Student: What surface does this 67-residue minibinder cover on its target, thiamine diphosphokinase from Eubacteriales?

Target: MNIVVLANGSWDPEWGKKVLETADYLICADGGANHALNSGYTPQQLIGDLDSVSSETLALCRKAGCFIEQFPREKDETDLELALLRAKEKALAEGERDIWLYGAAGKRIDHFMGNLALMLGYARQGIRIRLVDPEHEMWVLQGQEEFSTFKGQELSLLALSERAVVSTRGLYYPLERGVLRQDVPRGVSNVCLGESVGIEVHEGWVLVVALAGRV

Starting binder: SSSFFSSELFSREELERFDRAEERFMRVRREVEREGRGGSQLTPRELRIFAPYAAIQLEMFERAADN

The predicted pose of the binder on its target:
Amino acid sequence: MNIVVLANGSWDPEWGKKVLETADYLICADGGANHALNSGYTPQQLIGDLDSVSSETLALCRKAGCFIEQFPREKDETDLELALLRAKEKALAEGERDIWLYGAAGKRIDHFMGNLALMLGYARQGIRIRLVDPEHEMWVLQGQEEFSTFKGQELSLLALSERAVVSTRGLYYPLERGVLRQDVPRGVSNVCLGESVGIEVHEGWVLVVALAGRV
Amino acid sequence: SSSFFSSELFSREELERFDRAEERFMRVRREVEREGRGGSQLTPRELRIFAPYAAIQLEMFERAADN
């Protein structure tokens, strides 16, 4: 089951139509519901103070049977934080550990920094948040992972702990219990050799940043 | 800056590391913002500076919340 959270950040409706096609359960944070509707989808859940949700979007969500949960704007939690909590509850109920996050990368650097911090916090609880936009896919590695790639895809490994130790397979610059340091400026940009990459994290926390392909 | 957190919660070495990471982040952030770029337009090199600082901010917040 693909559990998707859609926030109110930057959104391309045509790209969105493609990526939301595989969403089995869609949760929108506030104005993210407008994005969903502009891509031709209605969410299963809508969460937030709803002050950026158009009246037309709200009416369509109600007609579709969307579960709407309205919160006061003076809460400490952001609409995204609340939406991610509901996504975690759904994931646990379904035996899933992956949440796909769209519309969460925008022009505000401080918001982006907060989203990276949330991704790490959830990873420490065993929940993988995949932050996706047209330019990147990012997630925090947990243990041993193998994932689909394409030949020539740029992929970076970034230490999120003072020290991380990793082994890789399928990368141009291979690592065999290689040490990544949080404060070393040397590049960790790499290139995928083929259709899959394997990575094992022996120590610490690592962010993967995969650049989207261009045609 | 790390001035929001007590030295009782963090060692001197931890606070110095946090300050160095913050200095690098602020330098790169100013350049990115001056160029009109945002989070979706960060290069992998810039993310190498930003992502670790986000992890440090989370660590500082969690330790403060536990006390």

Tutor: It covers a largely hydrophobic patch, including target I109, F112, M113 and L158, bordered by loops and charged residues. Two binder helices and their connecting loop lie against it. Every structure and binding effect here is computed rather than measured. Each trial alters the template, the best design so far.

Student: Does L to W at position 47 strengthen binding?

Tutor: No, predicted binding gets weaker. L47, in the second helix, rests against target F112 and V209. Tryptophan may be too bulky there, though the variant has no reliable pose to inspect.

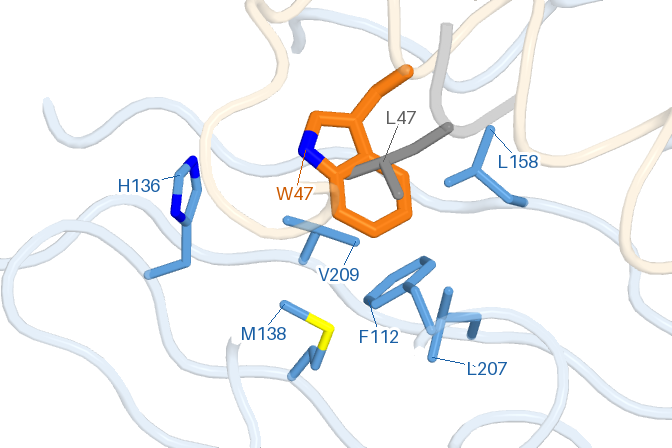
L to W at position 47, with the old side chain gray, the new one orange, and target residues including F112 and V209 blue. Throughout, dashed lines are the polar contacts of just the one model drawn; the discussion ignores those that don't recur across predictions.

Student: Which way does binding move with G to F at position 38 and Y to F at position 53?

Tutor: Downward, in the prediction. Loop residue G38 grazes target G106, K107 and I109, while Y53 meets target M113. The variant cannot be placed confidently, and either the added ring or the lost hydroxyl could be responsible.

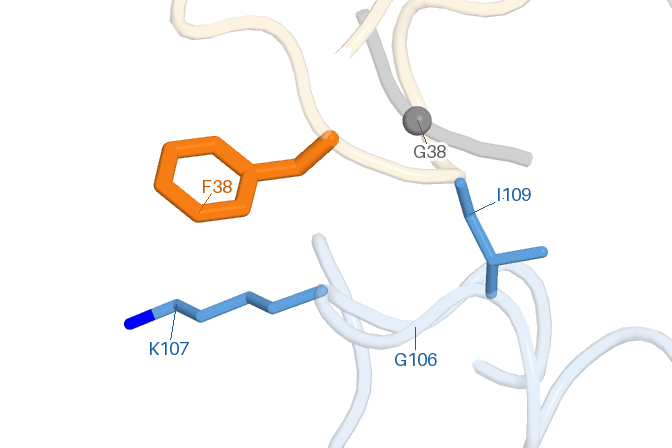
G to F at position 38, near target G106, K107 and I109.

Student: Are R to K at position 17 and G to Q at position 39 deleterious?

Tutor: Yes, the pair is predicted to be deleterious. In the template, R17 forms a salt bridge with target E162, and G39 shares a backbone hydrogen bond with target G106. Glutamine might crowd the loop, but no dependable pose shows this.

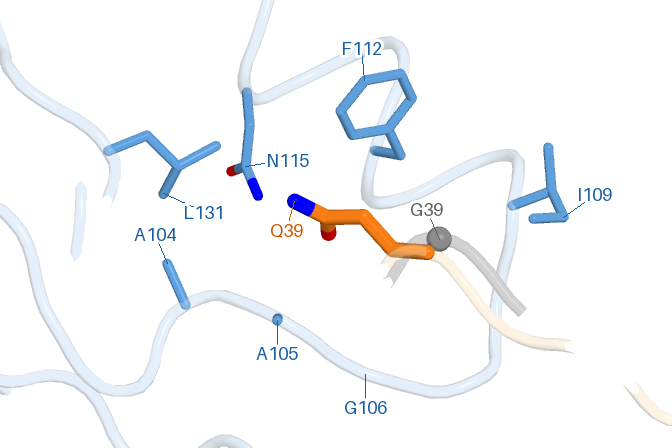
G to Q at position 39, near target A105, G106 and F112.

Student: What are G to A at position 39 and L to I at position 47 likely to do?

Tutor: They are expected to enhance binding, and both enter the template. A39 keeps the backbone bond and adds contact with target A105 and F112. I47 keeps target V209 and trades F112 for L158. Nonpolar packing plausibly improves, though neither change earns separate credit.

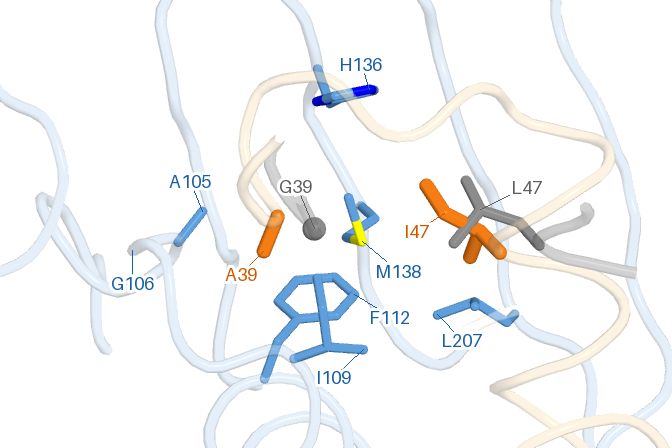
G to A at position 39 and L to I at position 47, near target A105, F112 and M138.

Student: Do F to Y at position 50 and E to W at position 62 reduce affinity?

Tutor: Yes, predicted affinity falls sharply. F50 touches target I109, and E62 pairs with target R124. The variant's placement is uncertain, but adding a hydroxyl at a hydrophobic contact and removing a charge partner could both cost something.

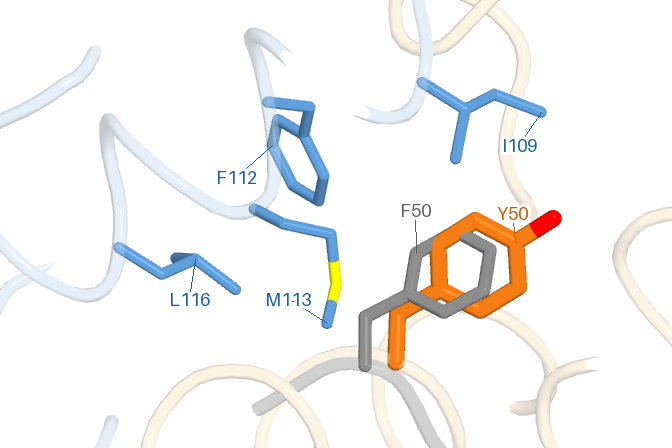
F to Y at position 50, near target I109, F112 and M113.

Student: Does F to E at position 25 impair binding?

Tutor: Yes, modelled binding is impaired. F25, in the first helix, covers target I109 and M113, whereas glutamate finds no lasting contact. A carboxylate seems poorly suited to that greasy surface.

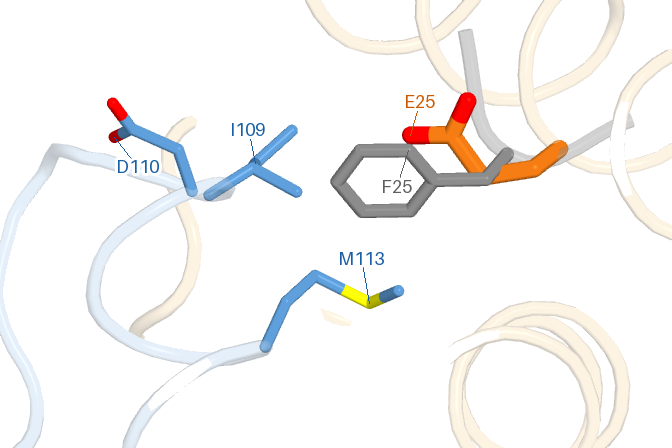
F to E at position 25, near target I109, D110 and M113.

Student: Do R to Y at position 29 and G to T at position 38 strengthen binding?

Tutor: No, computed binding gets weaker. Y29 retains target I109 but loses arginine's contact with acidic D110. T38 settles against target K107, while binder F25 slips off I109. The losses may outweigh the gains, but the changes cannot be separated.

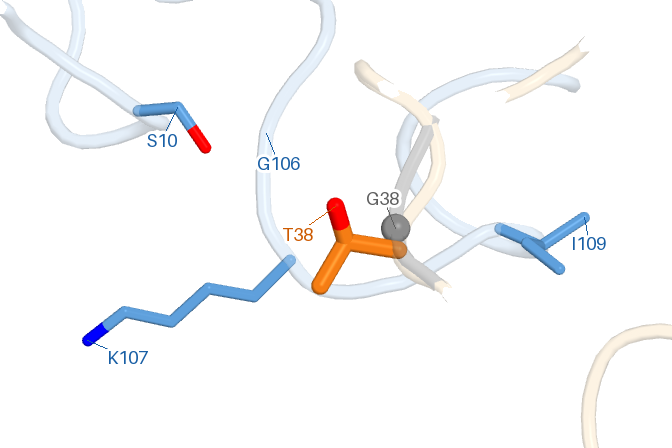
G to T at position 38, near target S10, G106 and K107.

Student: Where does binding go with R to E at position 17 and V to R at position 32?

Tutor: Steeply downward, by prediction. In the template, R17 hydrogen-bonds to target Q182 and V32 leans on target I109. No trustworthy pose emerges. Glutamate near acidic target E162, or arginine at a nonpolar contact, could be at fault.

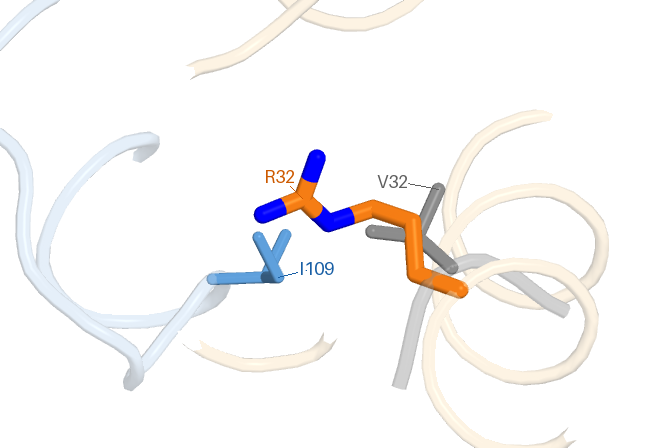
V to R at position 32, overlaid on the template's pose beside target I109.

Student: Are F to L at position 25 and L to R at position 42 deleterious?

Tutor: Yes, severely so in the prediction. F25 meets target I109 and M113, while L42 lies against target I109 and F112, its backbone bonding to H136. Shrinking one hydrophobic side chain and charging another may undo this packing, though the variant's pose is unresolved.

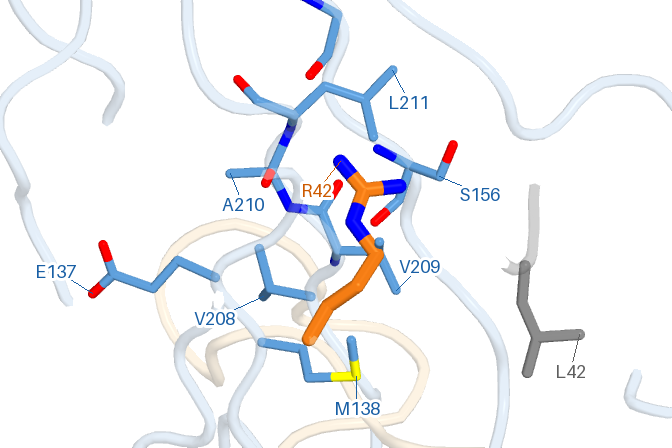
L to R at position 42, overlaid on the template's pose near target M138, E154 and V209.

Student: What's R to E at position 48 likely to do?

Tutor: Likely nothing to predicted binding, so the template stays. R48 touches target L158, P185, R186 and V188 and bonds to nearby backbone. E48 keeps L158 and bonds to the backbone of target G187 instead. Positive charge appears dispensable here.

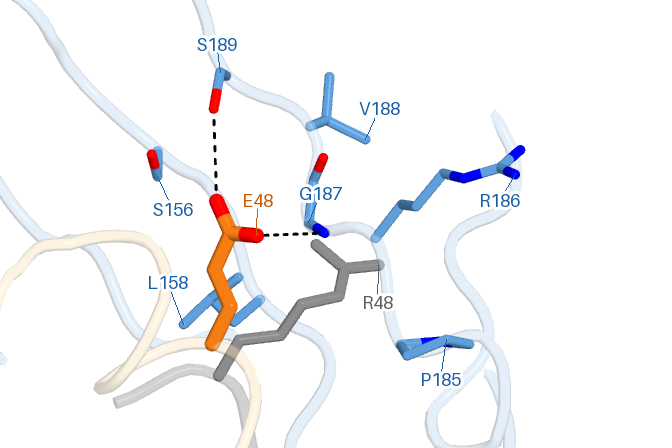
R to E at position 48, near target L158, P185 and G187.

Student: Does G to D at position 38 reduce affinity?

Tutor: No, predicted affinity rises greatly, and D38 joins the template. Where glycine only brushed the surface, aspartate nestles against target G106 and K107 and hydrogen-bonds to target S10. A side chain that fits here may steady the binder's loop.

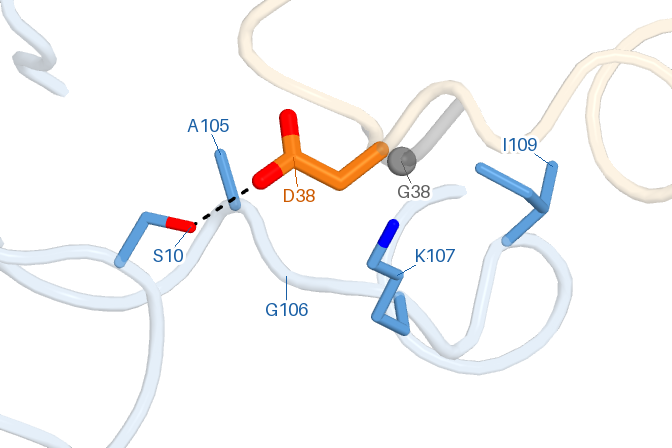
G to D at position 38, near target S10, G106 and K107.

Student: Does L to E at position 58 impair binding?

Tutor: Yes, modelled binding is badly impaired. L58 sits against target L120, G121 and R124, and the variant has no convincing placement. Burying a charge against that helix probably costs more than the nearby arginine repays.

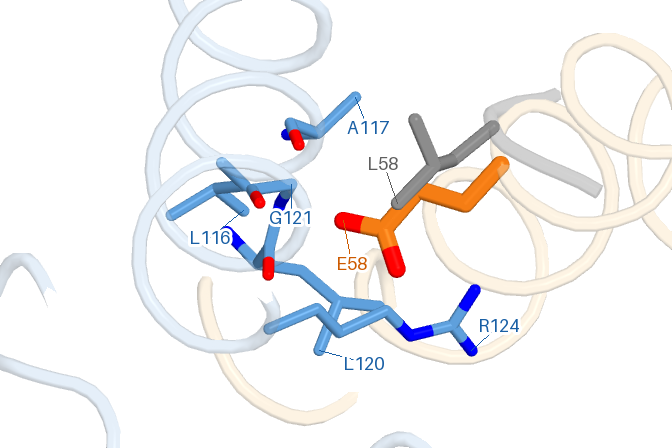
L to E at position 58, overlaid on the template's pose near target L120, G121 and R124.

Student: Does E to W at position 62, alone, strengthen binding?

Tutor: No, predicted binding gets much weaker. The salt bridge to target R124 gives way to a glancing touch. That charge pair looks important, and losing it could also explain the earlier result with tryptophan here.

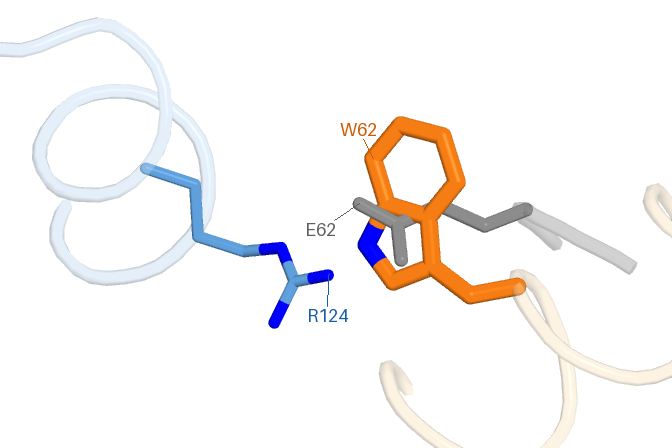
E to W at position 62, beside target R124.

Student: Which way does binding move with R to A at position 48 and F to L at position 50?

Tutor: Upward, as computed, and both join the template. A48 keeps target L158 but gives up arginine's other contacts. L50 touches target I109 and F112, just as phenylalanine does. The contacts do not explain the gain.

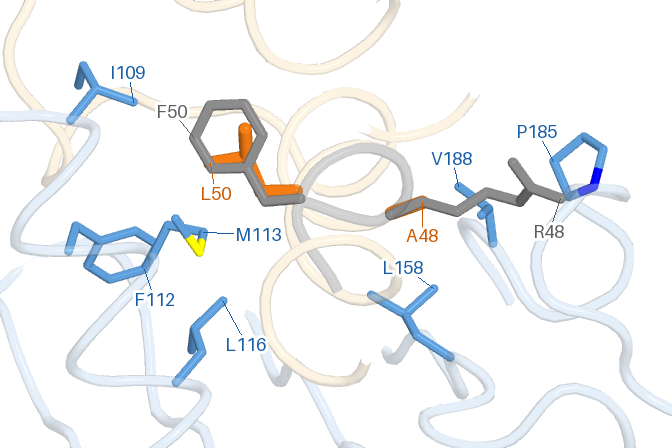
R to A at position 48 and F to L at position 50, near target I109, F112 and L158.

Student: Are S to D at position 40 and A to I at position 54 deleterious?

Tutor: Yes, they are predicted to be strongly deleterious. Residue 40 leaves target D133 to bond with target S10 and G106, while D38 loses its S10 bond. I54 meets the same target residues as alanine: M113, L116 and A117. Loop rearrangement or crowding between helices could be responsible.

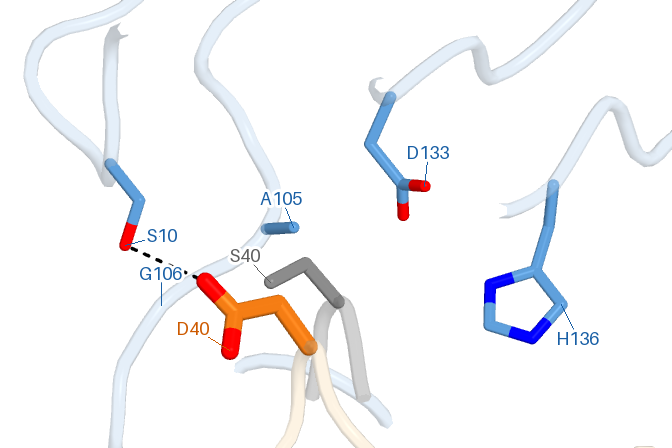
S to D at position 40, near target S10, G106 and D133.

Student: What's R to H at position 17 likely to do?

Tutor: Little is expected to happen to binding, and the template stands. R17 now only skims target E162 and Q182. Histidine hydrogen-bonds to Q182 without evident benefit, suggesting a peripheral position.

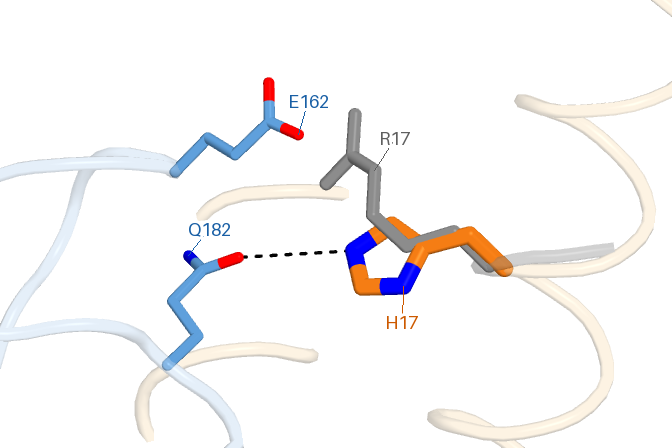
R to H at position 17, near target E162 and Q182.

Student: Do R to T at position 17 and D to L at position 38 reduce affinity?

Tutor: No, predicted affinity seems steady, and neither is kept. T17 makes no persistent contact. L38 loses the bond to target S10 but still rests on G106 and K107. Packing may therefore matter more than charge here, although the paired change clouds that inference.

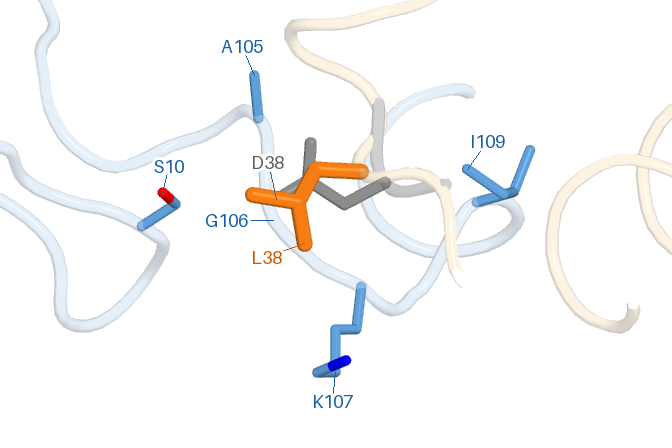
D to L at position 38, near target S10, G106 and K107.

Student: Which design is best overall?

Tutor: The template carrying D38, A39, I47, A48 and L50. It is predicted to bind far better than the start, with a confidently modelled interface.

Its sequence: SSSFFSSELFSREELERFDRAEERFMRVRREVEREGRDASQLTPREIAILAPYAAIQLEMFERAADN

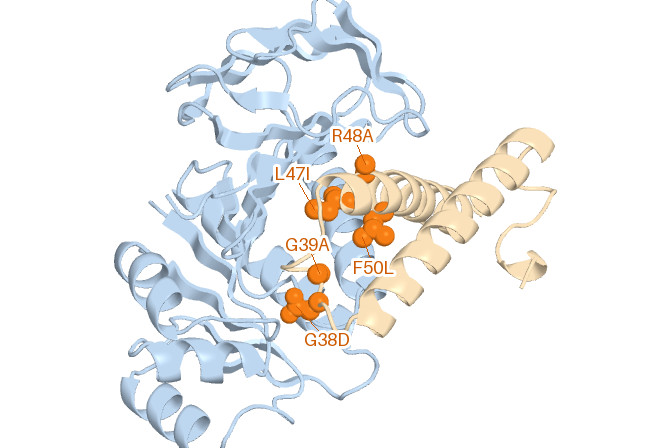
The final complex, with the target pale blue, the binder pale orange, and side chains differing from the start as orange spheres.

Student: What does this target want from a binder?

Tutor: The predictions favor hydrophobic side chains across the central patch: binder F25, V32, L42 and L50 around target I109, F112 and M113, I47 against the target's strands, and L58 against target L120. At the edge, they favor an acidic residue at 62 facing target R124.

In the loop, they favor aspartate at 38, with leucine apparently tolerated, though phenylalanine and threonine fare worse in paired trials. Small side chains seem to suit 39 and 54, also on paired evidence, while 17 and 48 accept several kinds.

The clearest things to avoid are glutamate at 25 or 58 and tryptophan at 47 or 62, which put charge on nonpolar surfaces, risk crowding or remove the salt bridge.